# Side-chain swaps in a minibinder for a PadR family regulator

The starting design is an 82-residue minibinder that lays its second helix across the target, a PadR family transcriptional regulator from Bacillota. Its opening loop and first helix meet a target loop, while its third helix adds a small contact.

Target sequence: MNIQFKKGALEMIVLLIIKKEPQYGYSLVQNISKHMMIAEGTVYPLLRRLVKESCLTTYYEPSMEGPARKYYELTRVGNQRLQQLKSEWHEFVSIVKIFIEESECE

Starting binder: GFWFVDVDSLDERYLYRELKRIFDERGKPIAIGVVDAYLDQLYEALAEAEENGASRRYIRKIRRLLRMLRRLRRRWIRALAQ

Modelled complex:
């Protein structure tokens, strides 16, 4: 898959996964990696930005063994961002589909 | 309880021995979960370090630790599948 498509969709994909249930950063990496190749460290700068923009909140889960896990949870602002991204994606795909179909009818 | 990774004080060989102890005493799923917690905190530290322009020595240490943890995780995931 082209790198530009991956970057354009990554924020929406991350928000979609977290909407289903809270995630820690590495669980996001593993979920995305089931479907496409990503550099494991690319998710974390995105998560930092989404927290700064109030799209995600965080909380820690304590552990009997090892360090605490930082979980990300979707906020109301984040869900609004997600719905806008989904709408824009659907519109973009619809436009591209028109031109693909036009090229194939000839 | 709550505790957090301190990169400067973290020793690779000591960390490996502790993770191996957890693997041996608590089993594969718990040990992999602990590895994931370390990966998470170290990747967060890397993102912060790169954003703030931390020293190359510090960043190289984080990357070395991440490499060891990812390799260990892959090995243990394969072992869990059996």
């Amino acid at each position: 898959m082209n790198i530009q498509f991956k970057k354009g969709a990554l924020e929406m994909i991350v928000l979609l996964i977290i909407k289903k249930e809270p995630q820690y950063g590495y669980s996001l990496v593993q979920n995305i990696s089931k479907h496409m190749m990503i550099a494991e460290g690319t998710v974390y700068p995105l998560l930092r930005r989404l927290v700064k923009e109030s799209c995600l909140t965080t909380y820690y889960e304590p552990s009997m063994e090892g360090p605490a896990r930082k979980y990300y949870e979707l906020t109301r602002v984040g869900n609004q961002r997600l719905q806008q991204l989904k709408s824009e994606w659907h519109e973009f795909v619809s436009i591209v589909k028109i031109f693909i179909e036009e090229s194939e009818c000839e | 309880g709550f505790w957090f990774v301190d990169v400067d004080s973290l020793d690779e060989r000591y960390l490996y021995r502790e993770l191996k102890r957890i693997f041996d005493e608590r089993g594969k799923p718990i040990a992999i979960g602990v590895v994931d917690a370390y990966l998470d905190q170290l990747y967060e530290a890397l993102a912060e370090a790169e954003e703030n322009g931390a020293s190359r020595r510090y960043i190289r240490k984080i990357r070395r630790l991440l490499r060891m943890l990812r390799r260990l995780r892959r090995r243990w995931i394969r072992a869990l599948a059996q």

Along the second helix, binder Asp40 hydrogen-bonds to the target backbone at Gly25 and Tyr26, and binder Glu44 and Glu51 pair with basic target side chains. The target loop offers Glu65 to the first helix and Pro67 to several nonpolar binder residues.

All structures here are modeled, and the binding effects estimated from them have not been tested experimentally. Each candidate is made from, and compared with, the best design so far, called the parent.

## A47Q and E48A

What happens when binder Ala47 becomes glutamine and its second-helix neighbor Glu48 becomes alanine?

Predicted binding is much weaker, and the starting design remains the parent. There, Ala47 rests against target Tyr44 and Pro45, and Glu48 against target Arg48. The candidate cannot be placed reliably on the target. Glutamine may crowd a snug site, but the two swaps cannot be judged separately.

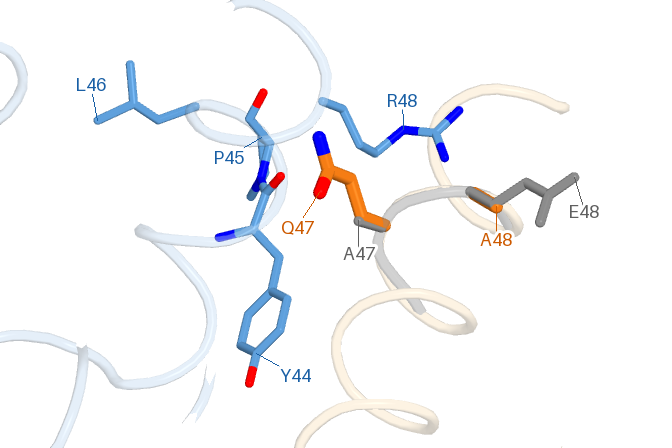
A47Q and E48A laid onto the parent's pose, with old side chains gray, new ones orange, and target Tyr44, Pro45, Leu46 and Arg48 blue. In every panel, a dashed line is a polar contact in that particular model; the description keeps to bonds found in a majority of the models.

## Y43Q

How does glutamine compare with binder Tyr43, midway along the second helix?

It gives far weaker predicted binding and is dropped. The tyrosine touches target Tyr26, Glu40, Gly41 and Tyr44 and hydrogen-bonds to that glutamate. Glutamine holds no lasting contact and the binder sits differently, suggesting that the broad ring helps seat the helix.

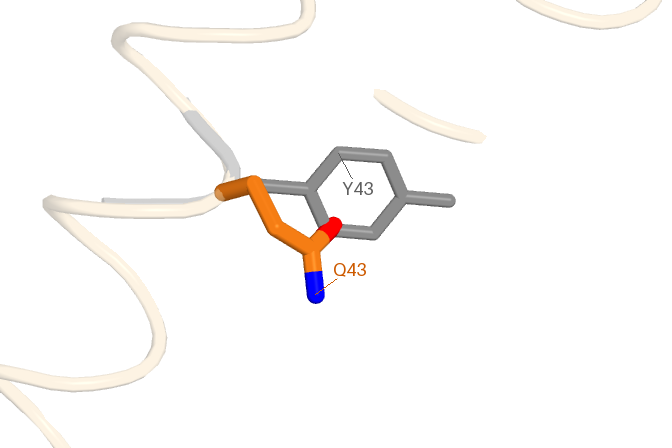
Y43Q, with the parent laid onto the new pose and no target residue near enough to draw.

## E48N

What follows if binder Glu48 becomes a shorter, neutral asparagine?

Predicted binding is about the same, so the parent stays. Contact with target Arg48 turns into a hydrogen bond, and the negative charge appears dispensable.

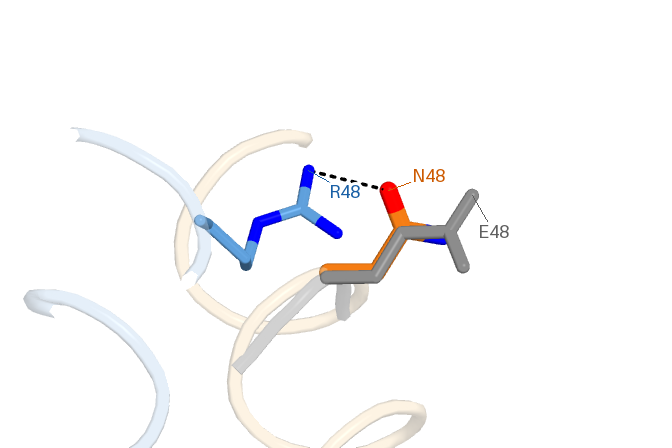
E48N beside target Arg48.

## Y43V

What does a small, nonpolar valine do in place of binder Tyr43?

The candidate is predicted to bind much more weakly and is set aside. Valine reaches only target Tyr44, while binder Ala47 and Glu48 lose their contacts. Nonpolar character alone seems insufficient without the reach of a ring.

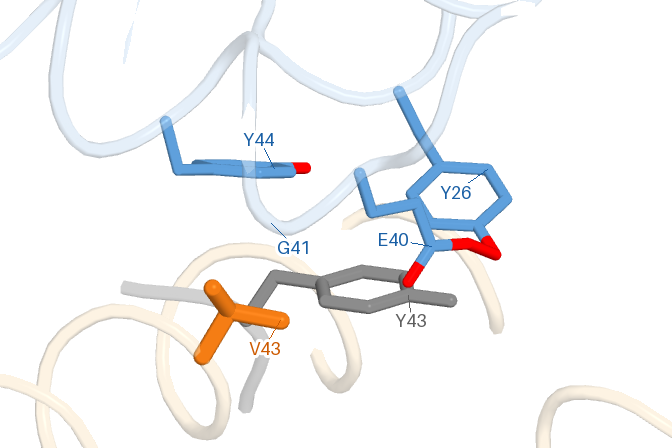
Y43V with target Tyr26, Glu40, Gly41 and Tyr44.

## R26V

How does the design respond when Arg26, in the binder's first helix, becomes valine?

Predicted binding holds level, and the parent is retained. The salt bridge to target Glu65 disappears and valine only grazes that residue, but binder Ile30 now touches it, perhaps compensating.

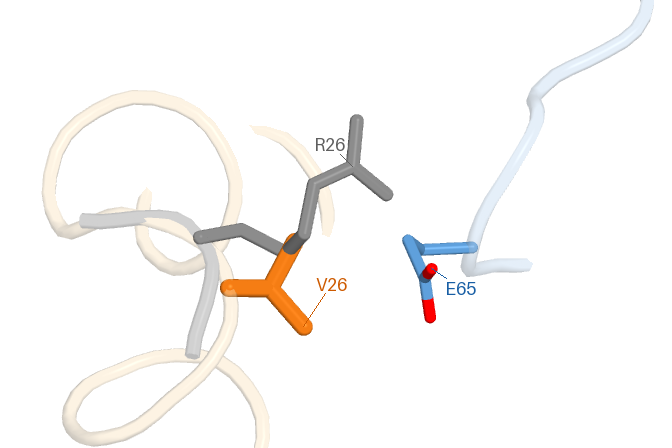
R26V near target Glu65.

## F4E and Y43F

What comes of putting glutamate at Phe4 in the binder's opening loop and phenylalanine at its Tyr43?

Predicted binding is stronger, and this candidate becomes the parent. Glu4 stays against target Tyr60 and adds a hydrogen bond to it, giving up target Ala68. Phe43, lacking a hydroxyl, loses the hydrogen bond to target Glu40 but still touches that residue and target Tyr26 and Tyr44.

The opening loop also shifts: binder Phe2 leaves target Tyr60 and Pro62, and binder Gly1 and Phe2 form backbone hydrogen bonds with target Met64 and Gly66, respectively. This pairing may explain the gain, though neither swap can take sole credit.

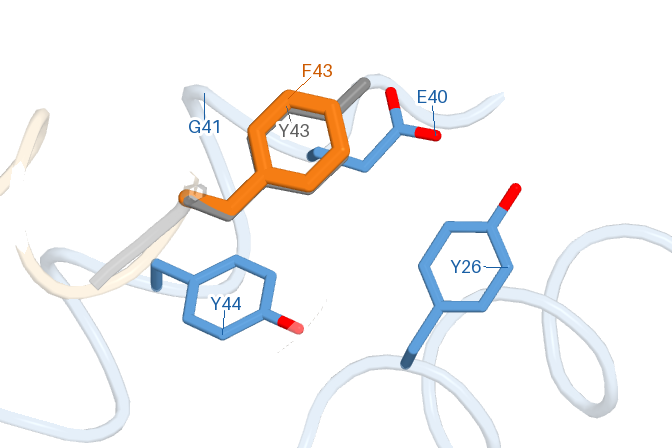
Y43F among target Tyr26, Glu40, Gly41 and Tyr44.

## D36N

What is the effect of turning Asp36, early in the binder's second helix, into asparagine?

The swap strengthens predicted binding and joins F4E and Y43F in the parent. Both side chains lie against target Tyr26, so that contact does not explain the gain. Removing the charge may let the helix settle differently: binder Asp40, Phe43 and Glu44 gain contact with target Gly25, Gly41 and Arg48, respectively, while some contacts with target Tyr24 and Tyr26 lapse.

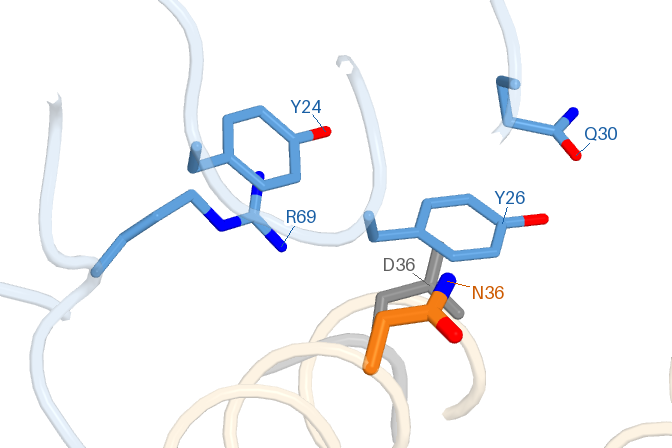
D36N with target Tyr24, Tyr26, Gln30 and Arg69.

## R26A and E44Y

What if binder Arg26 becomes alanine while binder Glu44 becomes tyrosine?

Together they weaken predicted binding, and neither is kept. Ala26 lets go of target Glu65. The new tyrosine meets target Arg48 and Tyr72 but forfeits the salt bridge to target Lys70. Since R26V is tolerated, position 44 is the likelier cause, although this pair does not isolate it.

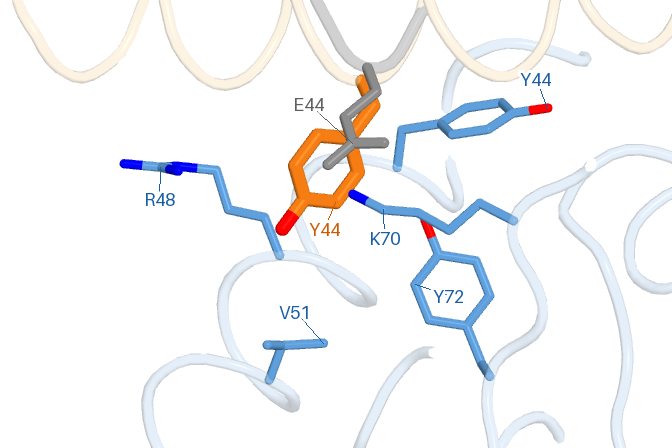
E44Y with target Tyr44, Arg48, Val51, Lys70 and Tyr72.

## F2T and N36L

How does the binder fare with threonine for Phe2 and leucine for Asn36?

Its predicted binding is weaker, so the parent stands. Phe2 lies against target Gly66 and Pro67 and pairs with the target backbone. Thr2 has no stable contact, and binder Gly1 and Trp3 lose backbone hydrogen bonds too. Leu36 still touches target Tyr26. The loosened loop is a plausible cause, but leucine may contribute.

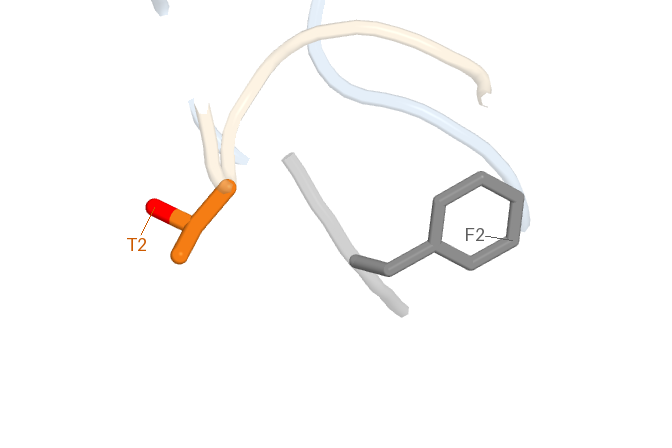
F2T, with the parent superimposed on the new pose and no target residue within drawing range.

## E48K

What does reversing the charge of binder Glu48 with lysine do?

Little changes in predicted binding, and the swap is not adopted. Lysine lies against target Arg48 as glutamate does, despite their like charges, while nearby contacts reshuffle. Together with E48N, this suggests that charge matters little here.

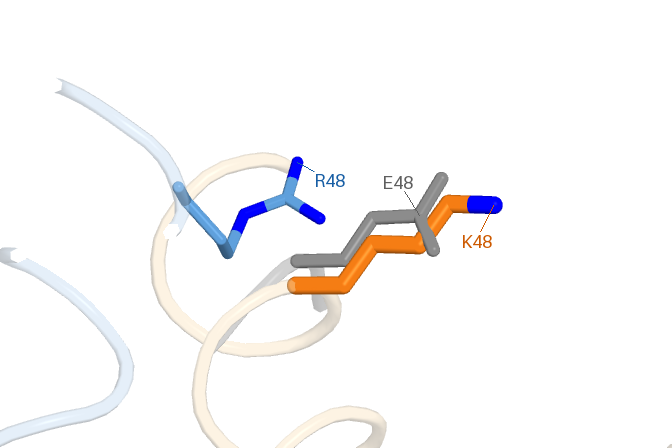
E48K next to target Arg48.

## Q41F and A47Y

What happens with two new rings on the binder's second helix, phenylalanine for Gln41 and tyrosine for Ala47?

Weaker predicted binding results, and the pair is discarded. Phe41 trades a hydrogen bond to the backbone of target Ala68 for contact with target Pro67. Tyr47 keeps alanine's partners and also reaches target Glu40 and Gly41, hydrogen-bonding to the latter's backbone. However, binder Gly1 and Phe2 lose some backbone pairing, so the added bulk may come at the opening loop's expense.

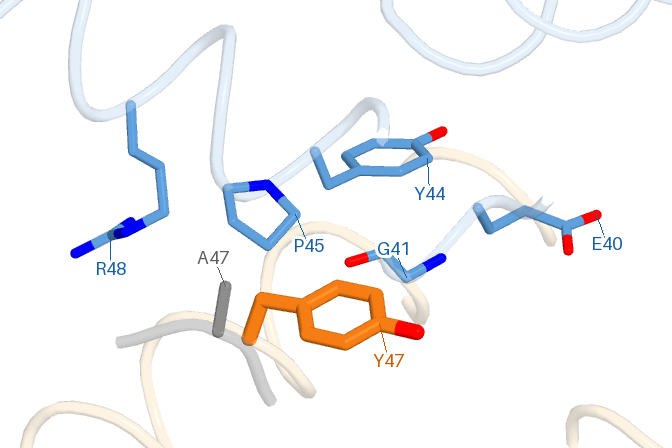
A47Y with target Glu40, Gly41, Tyr44, Pro45 and Arg48.

## F43W

How does the larger ring of tryptophan compare with binder Phe43?

The two are about equal in predicted binding, and phenylalanine stays. Both touch target Glu40, Gly41 and Tyr44. Given the glutamine and valine results, this patch seems to favor an aromatic face, with no evident reward for a bigger one.

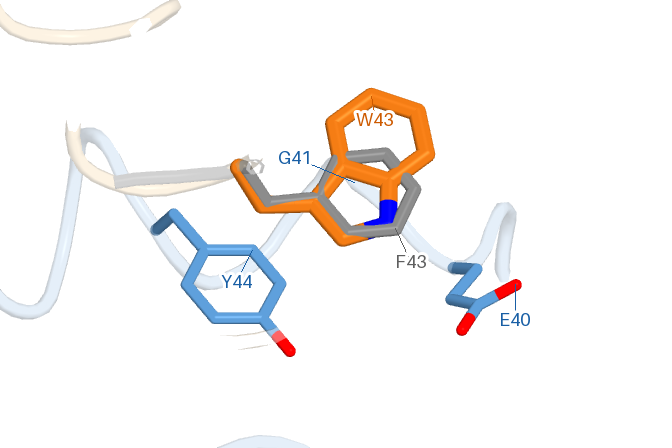
F43W against target Glu40, Gly41 and Tyr44.

## R70K

What changes when Arg70, in the binder's third helix, becomes lysine?

Predicted binding is essentially unchanged, and the parent carries on. Arginine forms a salt bridge with target Glu40, which lysine hardly reaches. Binder Arg73 pairs with the same glutamate in the parent, possibly making Arg70 redundant.

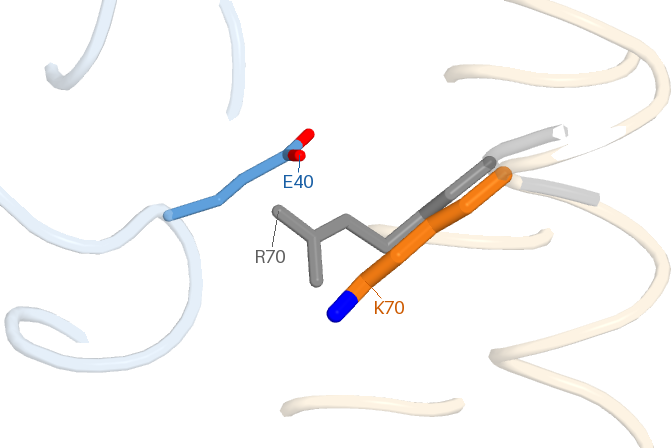
R70K near target Glu40.

## V34Y

What results from replacing Val34, near the start of the binder's second helix, with tyrosine?

Binding is predicted to be far weaker, so valine remains. Valine touches target Glu65, and tyrosine extends to target Gly66 as well. Meanwhile, binder Gly1 and Phe2 lose backbone hydrogen bonds to target Ser63, Met64 and Gly66. The ring probably intrudes where the two loops pair.

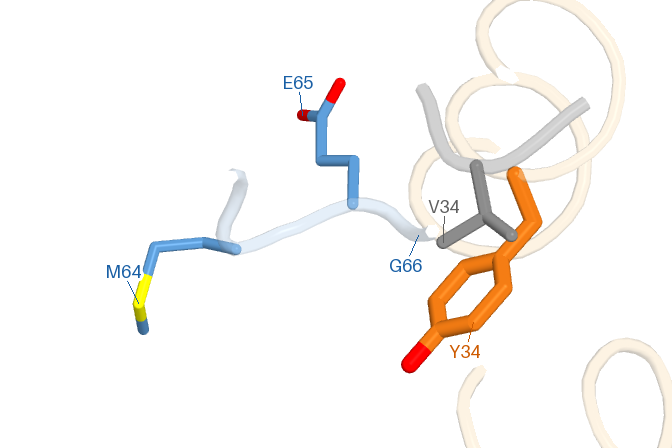
V34Y beside target Met64, Glu65 and Gly66.

## R21V and R73A

How do valine for Arg21 and alanine for Arg73, in the binder's first and third helices, affect the design?

They leave predicted binding much weaker and are not carried forward. The arginines form salt bridges with target Glu65 and Glu40, respectively, whereas neither replacement keeps a consistent contact. Binder Arg26 also loses its bridge, and binder Asp40 loses packing against target Gly25 and Tyr26. At least one of the replaced arginines appears to steady the wider interface.

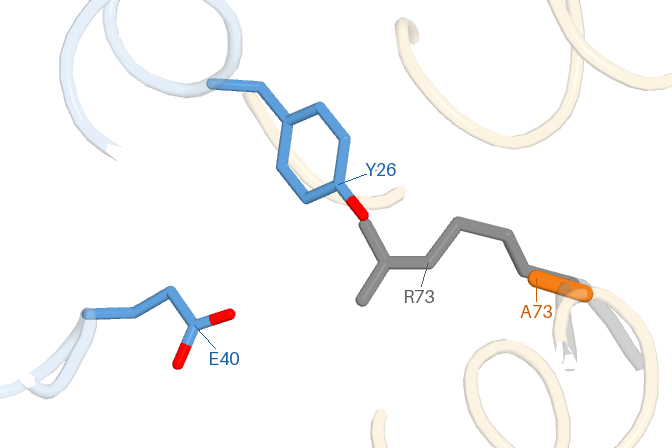
R73A with target Tyr26 and Glu40.

## D40E

What if binder Asp40 keeps its charge but lengthens to glutamate?

Predicted binding weakens, and aspartate is retained. Aspartate hydrogen-bonds to target Tyr44 and the backbone of target Gly25 and Tyr26. Of these bonds, glutamate keeps only the one to Tyr26, though it gains a salt bridge with target Arg69. The shorter side chain's precise fit seems worth more than the new charge pair.

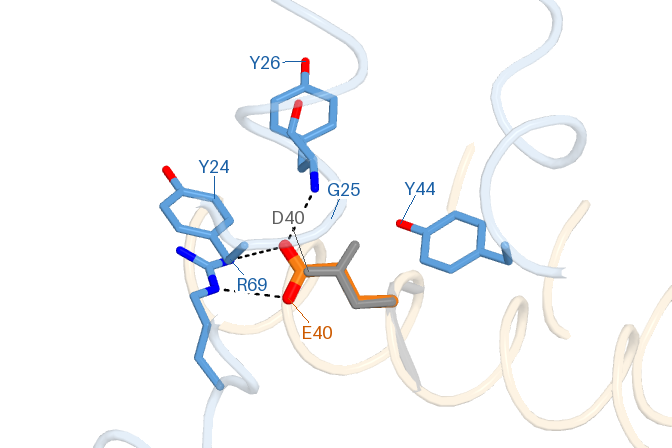
D40E among target Tyr24, Gly25, Tyr26, Tyr44 and Arg69.

## R26Y

How does tyrosine behave in place of binder Arg26?

It leaves predicted binding about where it was, and the parent stays. Tyrosine still lies against target Glu65, with a hydrogen bond replacing the salt bridge. As with valine, the positive charge appears optional.

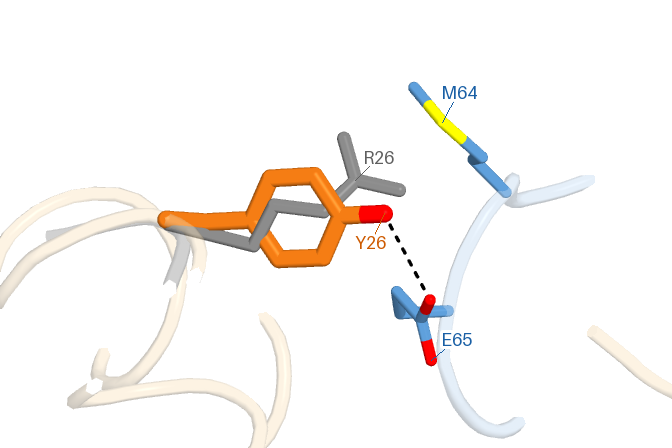
R26Y with target Met64 and Glu65.

## E44W and A47E

What follows when binder Glu44 becomes tryptophan and Ala47 becomes glutamate?

This candidate has weaker predicted binding and does not replace the parent. Trp44 touches target Tyr44 and Arg48 but gives up the bridge to target Lys70. Glu47 keeps alanine's contacts and pairs with target Arg48, while binder Glu51 loses its bridge to target Lys52. Losing Lys70 echoes the E44Y candidate and may be a shared cause, though each carries a second swap.

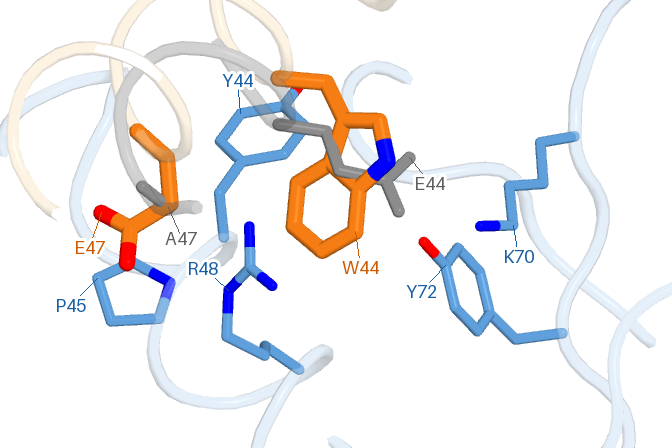
E44W and A47E with target Tyr44, Pro45, Arg48, Lys70 and Tyr72.

## The resulting design

The best design overall carries F4E, D36N and Y43F. Its predicted binding is much stronger than the starting design's, and its interface is modeled with confidence.

Final binder: GFWEVDVDSLDERYLYRELKRIFDERGKPIAIGVVNAYLDQLFEALAEAEENGASRRYIRKIRRLLRMLRRLRRRWIRALAQ

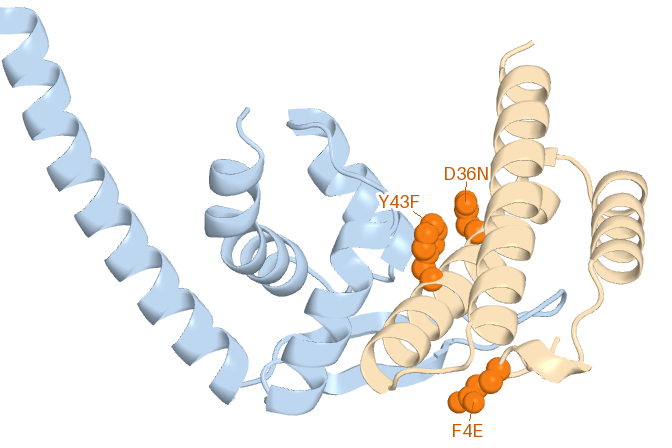
The whole final complex, with the target pale blue, the binder pale orange and the F4E, D36N and Y43F side chains as orange spheres.

## What this target wants from a binder

On the binder's second helix, the predictions favor an aromatic ring at position 43, facing target Gly41 and Tyr44. They also favor aspartate over glutamate at binder position 40, where it bonds to the target backbone, and asparagine over aspartate at 36. Binder Gln41, Glu44 and the small Ala47 look worth keeping, as do Arg21 and Arg73 opposite target glutamates, although that evidence comes only from paired swaps.

The predictions also favor an opening loop that pairs its backbone with the target's Ser63 to Ala68 stretch. Binder Phe2, Glu4 and a compact Val34 accompany that arrangement, with only position 34 tested alone. Binder positions 26, 48 and 70 tolerate the single swaps tried.

The changes to avoid are removing the ring at binder position 43, lengthening the acid at 40 and placing a bulky ring at 34. In these models, a larger side chain's new contacts do not appear to repay the loss of established backbone hydrogen bonds.